A binder for this site has to cover a mixed surface, where aliphatic and aromatic side chains lie among lysines, an arginine and a stretch of exposed backbone. It must bury the nonpolar atoms without stranding the polar ones. The target is a winged helix-turn-helix domain-containing protein from Photobacterium angustum, possibly a single domain of it, and the binder is a 93-residue minibinder. All structures and all effects on binding described here come from computation, not from experiment.

Target sequence: MLNNYRIKNVTFCSNRAVLSNGEQQQELNFTEAKLLEILLSKVNETVLKETLKEFAWQHTVVTDSSLTKSIAKLRKALVFFFRG

Starting binder sequence: GKKYRLISIFLLYDEDPNAATYLFLLDIIDKNTGEVSYGLYEIRVKKKNGKVPPSIAAAIAAADDEDEEDAEELSEDAQEALEEAIAIAKANA

Co-folded model of the target and the binder:
């Protein structure tokens, strides 16, 4: 149950939904933050799409398309801190 | 078995100029059940003559074409290299 996650020089504070590299910050919306939180808590592991849906949208029924779109939004936030 | 599809690759800072660290955002499909999963994998590779392994380079080149609508299907060699790197990462987790 960690509130701070790190990949190299980038930290993610799940309570505040903030990515930071120590000089720059970016806030994520609620869904993006929850998706990143579970993915980082299980880095180097697989997470079932239904587990992602339940964690990020709580008790709301969500489509696979909504999940895919939110993953794309999360990807864009990560591009800000990591270059491809 | 499983099939890995690359959603995105991020290049992370690595202090060793002879290494490269990537963050791979993948979806994973169980070929037997059709179940879909997602994964965020931190993968470190050693460079050879200043270059990353060919299978990884092919995956990165495919990701650069991500402006296309379709998910990029990895070559057989890239799929195998990614599976090996993932197995190593899991063993160290």
């Amino acid at each position: 149950m960690l509130n701070n996650y790190r990949i190299k020089n980038v930290t993610f504070c799940s309570n505040r939904a903030v990515l930071s590299n120590g000089e720059q910050q970016q806030e994520l919306n609620f869904t993006e933050a929850k998706l990143l939180e579970i993915l980082l808590s299980k880095v180097n592991e697989t997470v079932l799409k239904e587990t992602l849906k339940e964690f990020a949208w709580q008790h709301t029924v969500v489509t696979d398309s909504s999940l895919t779109k939110s993953i794309a939004k999360l990807r864009k936030a990560l591009v800000f801190f990591f270059r491809g | 078995g499983k099939k890995y599809r690359l959603i995105s690759i991020f290049l992370l800072y690595d202090e060793d100029p002879n290494a490269a660290t990537y963050l791979f955002l993948l979806d994973i499909i169980d070929k037997n059940t059709g179940e879909v999963s997602y994964g965020l994998y931190e993968i470190r590779v050693k460079k050879k003559n200043g270059k990353v392994p060919p299978s990884i380079a092919a995956a990165i080149a495919a990701a650069d074409d991500e402006d296309e609508e379709d998910a990029e299907e990895l070559s057989e060699d890239a799929q195998e290299a990614l599976e090996e790197a993932i197995a190593i990462a899991k063993a160290n987790a």

In the starting model, the binder's third strand runs along a target loop, with binder Val36, Tyr38 and Leu40 making backbone hydrogen bonds to target Lys49, Val47 and Asn44, respectively. On the first strand, binder Ile7 and Phe10 rest against the target helix that carries Arg75. Edits always refer to the binder. Each design is built from and compared with the reference, meaning the best design so far, which is initially the starting sequence.

For binding to the target, the combination of Ile9→Ala, Glu42→Lys, Ser55→Val and Ile56→Pro is predicted to be inconsequential. Binder position 42 keeps its hydrogen bond to target Asn44 despite the charge reversal, plausibly because that bond uses the backbone. Position 9 gives up only a marginal contact, and positions 55 and 56, in the first helix, have no steady contact before or after. The reference is unchanged.

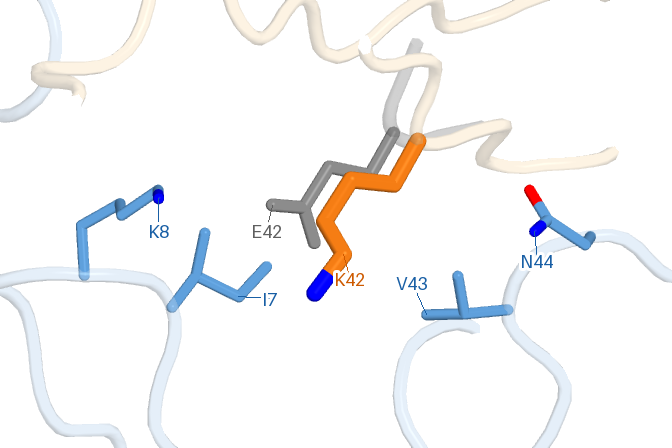
Glu42→Lys near target Ile7, Lys8, Val43 and Asn44, with the old side chain in gray, the new one in orange and target residues in blue. Each close-up shows one of several predicted models, with close polar atoms joined by dashes; the discussion ignores those that don't recur across predictions.

For Leu11→His with Ala59→Ile, the computed verdict on binding is favorable. In the first strand, binder Leu11 only grazes target Phe82 and Arg83, and histidine does the same while also brushing Gly84. Position 59, in the first helix, makes no steady contact as either residue. The contacts do not explain the gain, and neither edit can be credited alone. Both enter the reference.

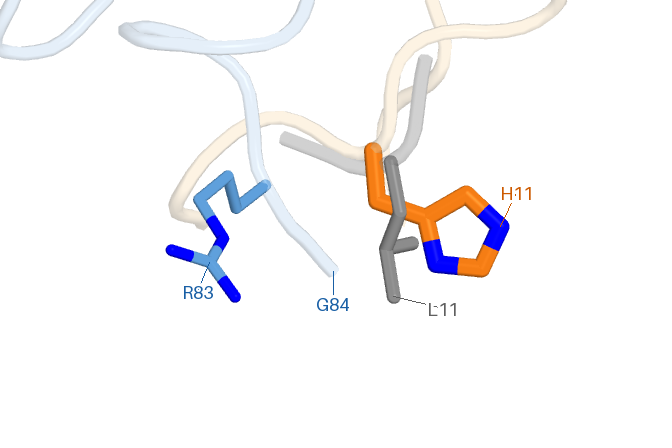
Leu11→His beside target Arg83 and Gly84.

If Ser8→Gly, Leu23→Trp, Glu69→Asp and Glu72→Val are made, the binder is expected to bind better. Binder loop residue 69, previously without steady contact, now lies against target Ala72 and forms salt bridges with Arg75 and Lys76. On the second strand, Trp23 extends the leucine's contact with target Ile7 to target Leu40. Gly8 largely withdraws from target Arg75, and Val72 stays clear of the interface. Pairing a carboxylate with the basic helix face is a plausible source of the gain, although no edit is isolated. All four are carried forward.

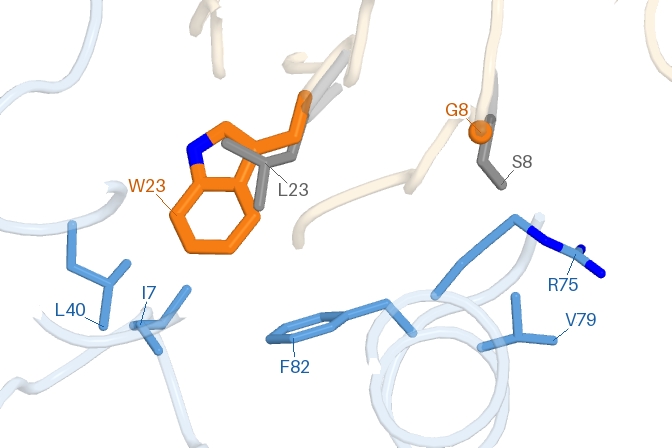
Leu23→Trp and Ser8→Gly with target Ile7, Leu40, Arg75, Val79 and Phe82.

With Trp23→Val and Val36→Trp, predicted binding persists essentially unchanged. Binder Val23 still meets target Ile7 but no longer reaches target Leu40, which suggests that the indole's extra reach is dispensable. At position 36, tryptophan keeps both the backbone hydrogen bond and the packing that valine has with target Lys49, so its bulk finds no new partner. Neither edit is retained.

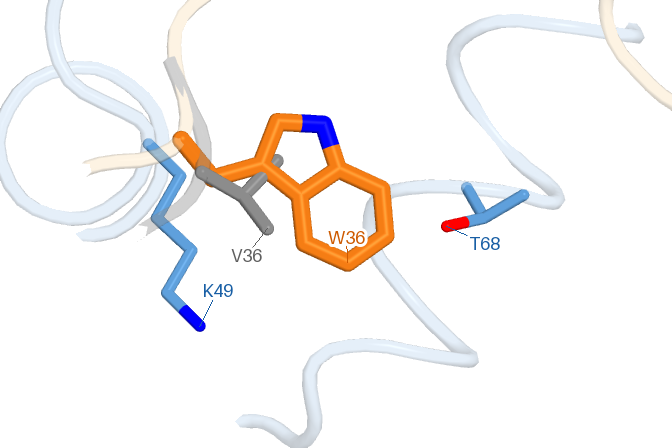
Val36→Trp near target Lys49 and Thr68.

The variant with Ile28→Asn, Leu40→His, Glu42→Tyr and Lys90→His is dropped, as it is predicted to bind far worse. No reliable pose emerges, so only the former contacts can be described. Binder Leu40 sits against target Leu39 and, like Glu42, hydrogen-bonds through its backbone to target Asn44. Binder Lys90, in the second helix, hydrogen-bonds to target Thr46, which Ile28 skims. A polar imidazole may suit the nonpolar setting of position 40 poorly, but any of the edits could contribute.

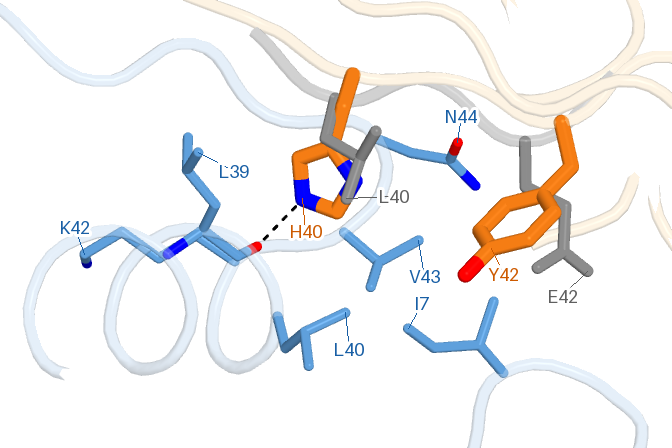
Leu40→His and Glu42→Tyr with target Ile7, Leu39, Leu40, Lys42, Val43 and Asn44.

The pair Ser37→Ala and Leu40→Phe is predicted to harm binding, even though both third-strand residues gain contacts. Binder Ala37 settles against target Thr46 and Leu48, which serine only brushes. Phe40 keeps the backbone bond and reaches past target Leu39 to Leu36 and Leu78. Elsewhere, binder His11 loses its packing and backbone bond with target Arg83, and Tyr41 loses target Glu45. The larger ring may be accommodated at the expense of the surrounding fit, though the serine's loss could also matter. The reference stands.

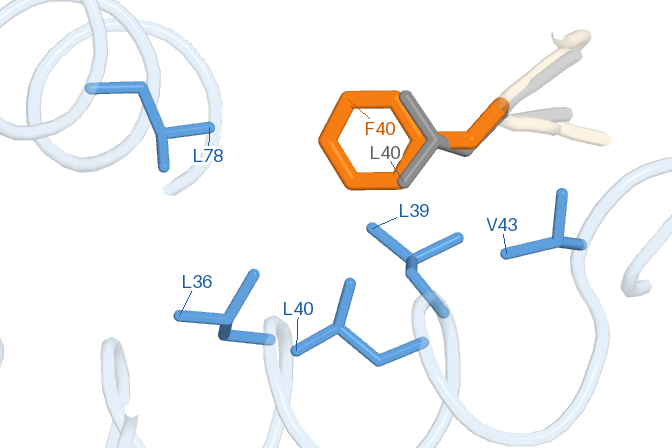
Leu40→Phe among target Leu36, Leu39, Leu40, Val43 and Leu78.

Taking Phe10→Leu, Tyr13→Phe, Leu40→Ala and Lys90→Phe together, the predicted verdict is strongly unfavorable. The pose shifts. Binder Phe10 spans target Arg75, Leu78, Val79 and Phe82, whereas leucine loses Arg75 and Val79 and picks up target Ile7. Ala40 retains the backbone bond and target Leu39, but with much less nonpolar surface. Phe90 cannot make the lysine's hydrogen bond to target Thr46, and loop position 13 remains peripheral. Shrinking two hydrophobic side chains at once probably underfills the interface, and the design is set aside.

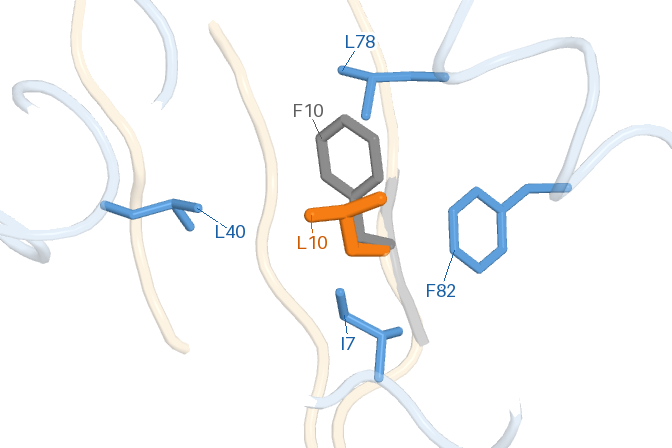
Phe10→Leu with target Ile7, Leu40, Leu78 and Phe82, the old binder laid onto the new pose.

If Gly8→Glu and Ser37→Ile are introduced, the binder is expected to bind far worse. Locally, both look productive: binder Glu8 lies on target Arg75 and Val79 and forms a salt bridge with the arginine, while Ile37 presses on target Thr46, Val47 and Leu48. However, binder Tyr41 loses target Glu45 and its hydrogen bond to Thr46, and Asp69 leaves target Ala72. Bulk at these formerly small positions may disturb the seating of neighboring residues. Neither edit is kept.

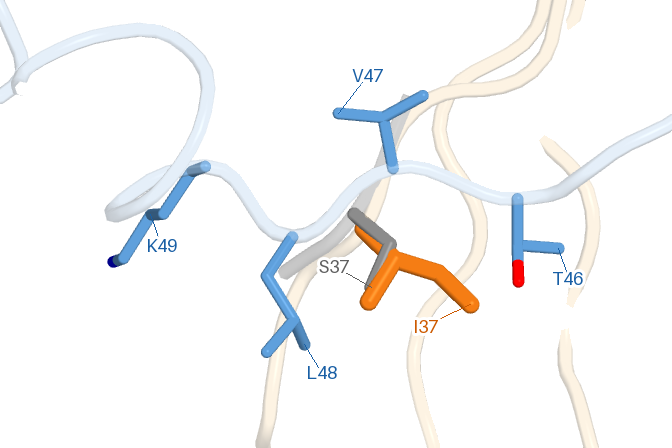
Ser37→Ile against target Thr46, Val47, Leu48 and Lys49.

With Tyr13→Asp, Leu25→Asn, Asp69→Lys and Ala93→Val, modelled binding deteriorates sharply. The variant has no dependable pose. In the reference, binder Asp69 pairs with target Arg75 and Lys76, so a lysine there would be expected to replace attraction with repulsion. The other positions touch the target only lightly, although a polar residue in place of second-strand Leu25 could also unsettle the binder's fold. The causes cannot be separated, and the reference is unchanged.

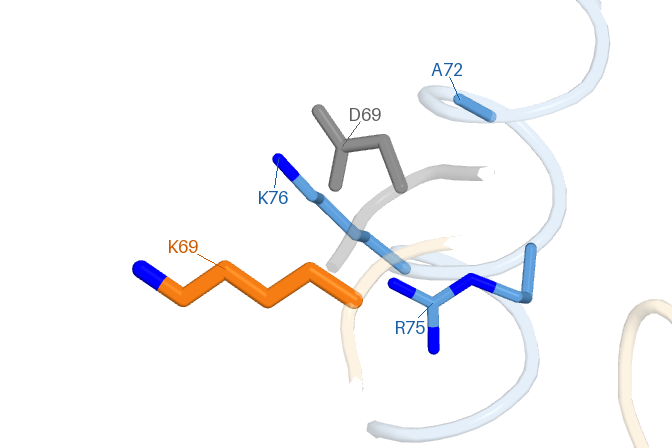
Asp69→Lys near target Ala72, Arg75 and Lys76, the variant laid onto the earlier design's pose.

The variant with Leu12→Phe and Ala93→Ser shows no appreciable gain or loss in predicted binding. In the loop after the first strand, binder Phe12 covers the same target residues as leucine: Ile7, Lys8 and Phe82. This patch appears to accept either an aliphatic or an aromatic partner. The terminal Ser93 moves closer to target Asn44 without evident benefit. The edits are not adopted.

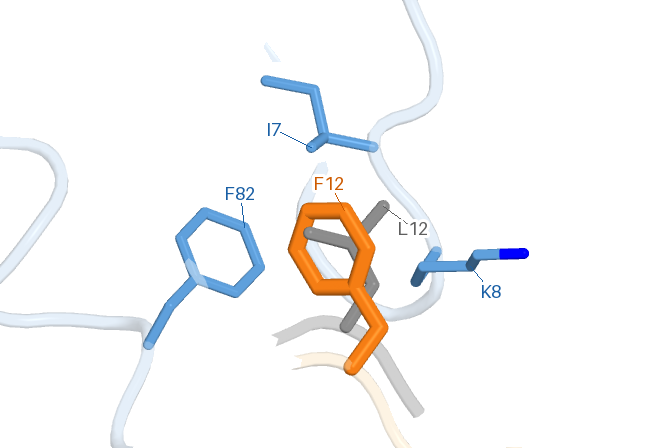
Leu12→Phe with target Ile7, Lys8 and Phe82.

The set Ile7→Leu, Ile9→Met, Tyr38→Ser and Asp69→Glu is predicted to be very harmful to binding. Binder Ser38 preserves the backbone bond to target Val47 but gives up the ring's packing on Lys49, Leu52 and Leu67. Leu7 loosens the isoleucine's hold on target Ile71 and Arg75, and Met9 stays marginal. Glu69 loses the salt bridges to target Arg75 and Lys76 despite keeping its charge, which suggests that side-chain length matters there. Several useful contacts thus vanish together, and the design is discarded.

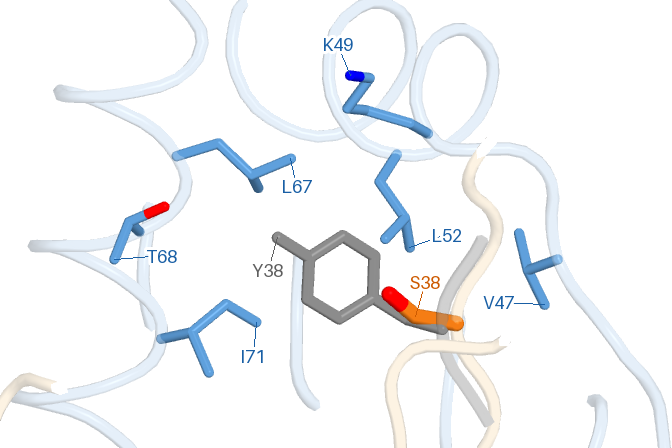
Tyr38→Ser with target Val47, Lys49, Leu52, Leu67, Thr68 and Ile71.

For Trp23→Leu with Glu66→Gly, the computed verdict is favorable. Binder position 23 returns to its starting residue, keeping target Ile7 and releasing target Leu40, which binder Leu40 now contacts. Binder Asp14 gains a salt bridge to target Lys8 and Tyr38 regains target Ile71, while His11 loses its hold on Arg83. Loop position 66 has no steady contact in either form. The smaller residue at 23 may let its neighbors settle, but the valine variant gave no gain, so an indirect effect of the glycine is also possible. This design becomes the reference.

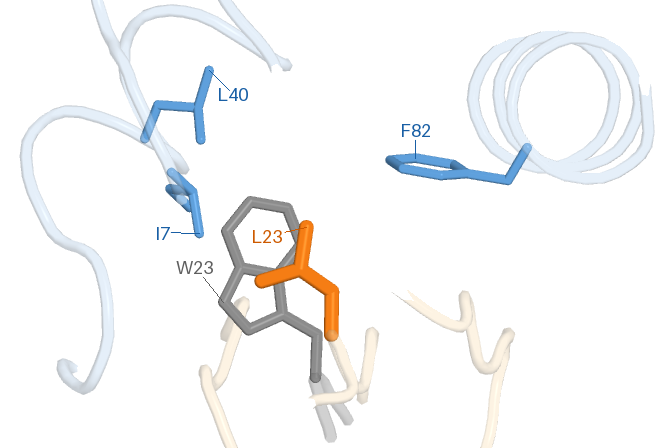
Trp23→Leu with target Ile7, Leu40 and Phe82.

If Leu12→Phe is combined with Tyr41→Asn, the binder is expected to bind far worse. Binder Phe12 again keeps the leucine's partners, whereas Asn41, on the third strand, scarcely reaches target Asn44, against which the tyrosine lies. Because Leu12→Phe is tolerated in an earlier design, Tyr41→Asn is the likelier cause. The broad ring may cover the target loop and support the binder's own strand in a way that a short amide cannot. The reference is retained.

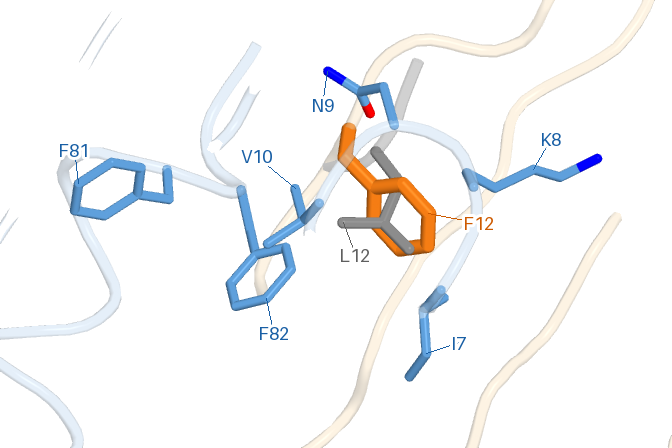
Leu12→Phe with target Ile7, Lys8, Asn9, Val10, Phe81 and Phe82.

With Thr21→Asn and Ser37→Gly, predicted binding deteriorates. On the second strand, binder Asn21 loses most of the threonine's contact with target Lys8. Gly37, like serine, only skirts target residues 46 to 49, but neighboring Tyr38 loses target Lys49. Both replacements favor strand structure less than the originals, which may loosen the sheet. Alanine, isoleucine and glycine at 37 all appear in poorer designs, though never alone, and neither edit here is kept.

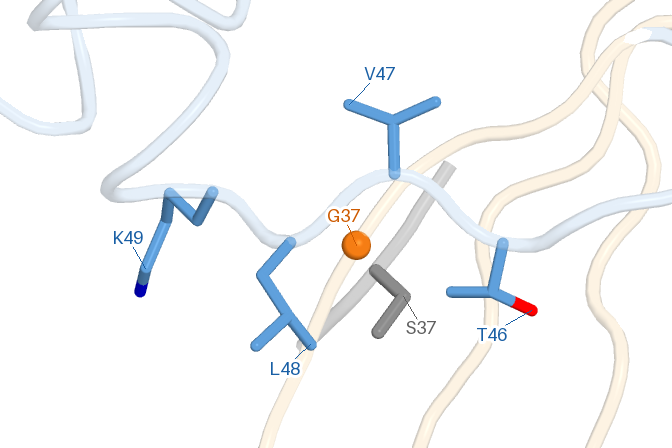
Ser37→Gly beside target Thr46, Val47, Leu48 and Lys49.

The variant with Phe10→Tyr, His11→Leu, Tyr13→Gly and Val52→Lys is dropped, with far weaker binding predicted. The binder takes up a different pose. Its Tyr10 leaves the patch around target Leu78 and Phe82, hydrogen-bonds to the backbone of target Leu39, and rests on Leu39, Lys42 and Val43. Binder Leu11 moves from the edge of target Phe82 to Thr46 and Val47, Gly13 ends up near target Leu48, and Lys52 makes no steady contact. The added hydroxyl may be unwelcome in the original nonpolar patch, but it is not tested alone.

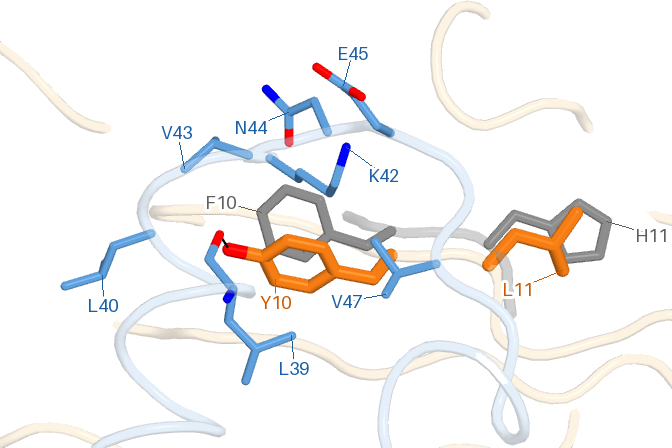
Phe10→Tyr and His11→Leu with target Leu39, Leu40, Lys42, Val43, Asn44, Glu45 and Val47, the old binder laid onto the new pose.

For binding to the target, Ile7→Asp with Tyr38→Phe is predicted to be harmful. Binder Asp7 keeps the backbone hydrogen bond to target Arg75 but loses the packing on it and forms no salt bridge, leaving a carboxylate against nonpolar target Ile71. Phe38 retains the tyrosine's contacts except for Ile71. The salt bridge from binder Asp14 to target Lys8 also disappears. The charge at position 7 is a reasonable suspect, though the missing hydroxyl may contribute. The reference stands.

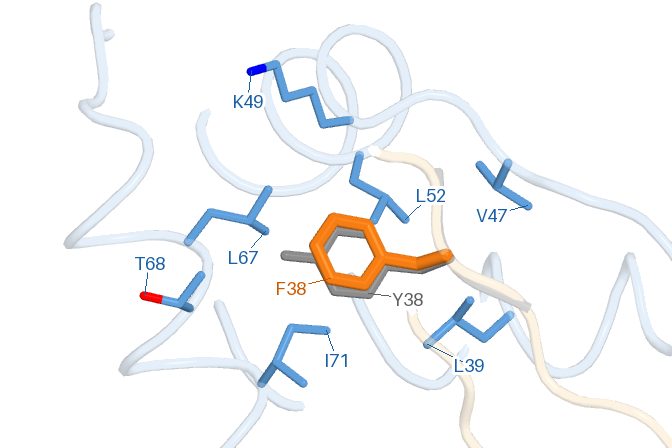
Tyr38→Phe with target Leu39, Val47, Lys49, Leu52, Leu67, Thr68 and Ile71.

For Arg44→Glu with Glu68→Gln, the predicted verdict is neutral. Binder Glu44 removes a like-charge approach to target Lys8, yet stays too loosely associated to form a salt bridge. In the loop, Gln68 keeps the backbone hydrogen bond to target Arg75 but loses contact with Lys76. The two changes may be individually minor or may offset each other, and they are not adopted.

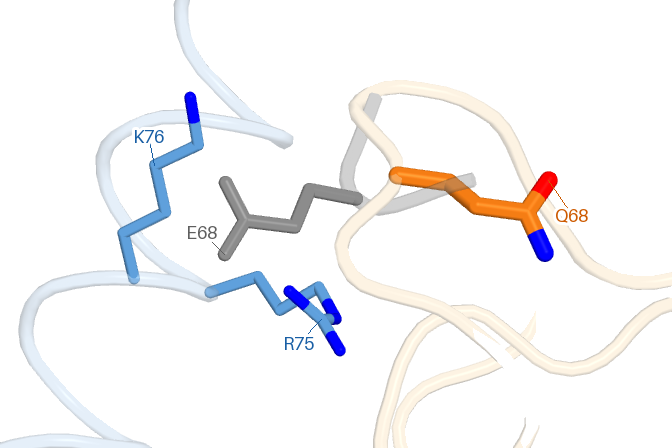
Glu68→Gln near target Arg75 and Lys76.

The best design overall is therefore the one produced by Trp23→Leu and Glu66→Gly. It differs from the start by Ser8→Gly, Leu11→His, Ala59→Ile, Glu66→Gly, Glu69→Asp and Glu72→Val. It is predicted to bind far better than the start, and its interface is modelled with confidence.

Final binder sequence: GKKYRLIGIFHLYDEDPNAATYLFLLDIIDKNTGEVSYGLYEIRVKKKNGKVPPSIAAIIAAADDGDEDDAVELSEDAQEALEEAIAIAKANA

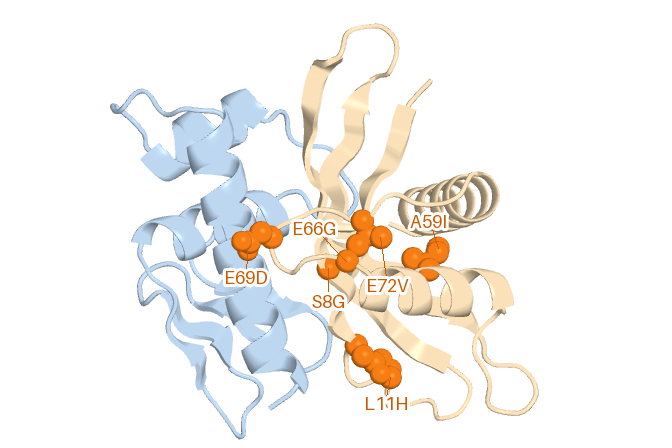
The final complex, with the target in pale blue, the binder in pale orange and side chains that differ from the start as orange spheres.

For this target, the predictions favor a binder strand that pairs with the loop from target Asn44 to Lys49, flanked by well-fitted hydrophobic side chains. They favor binder Phe10 against target Leu78, Val79 and Phe82, Ile7 against target Ile71 and Arg75, Tyr38 against target Lys49, Leu52, Leu67 and Ile71, Leu40 against target Leu39 and Leu40, and Tyr41 over target Asn44. Around target Ile7 and Lys8, leucine suffices at binder positions 12 and 23, with threonine at 21. At the rim, the favored design uses aspartates at binder positions 14 and 69 to meet target Lys8 and Lys76, and keeps the small Gly8 and Ser37.

The predictions disfavor designs that shrink the main hydrophobic side chains or make them more polar, add bulk at binder positions 8, 37 or 40, or lengthen or reverse the charge of Asp69. Since edits always come in groups, these are inferences about individual positions. Extra contacts or a new salt bridge do not by themselves improve predicted binding, particularly when established contacts are lost in exchange.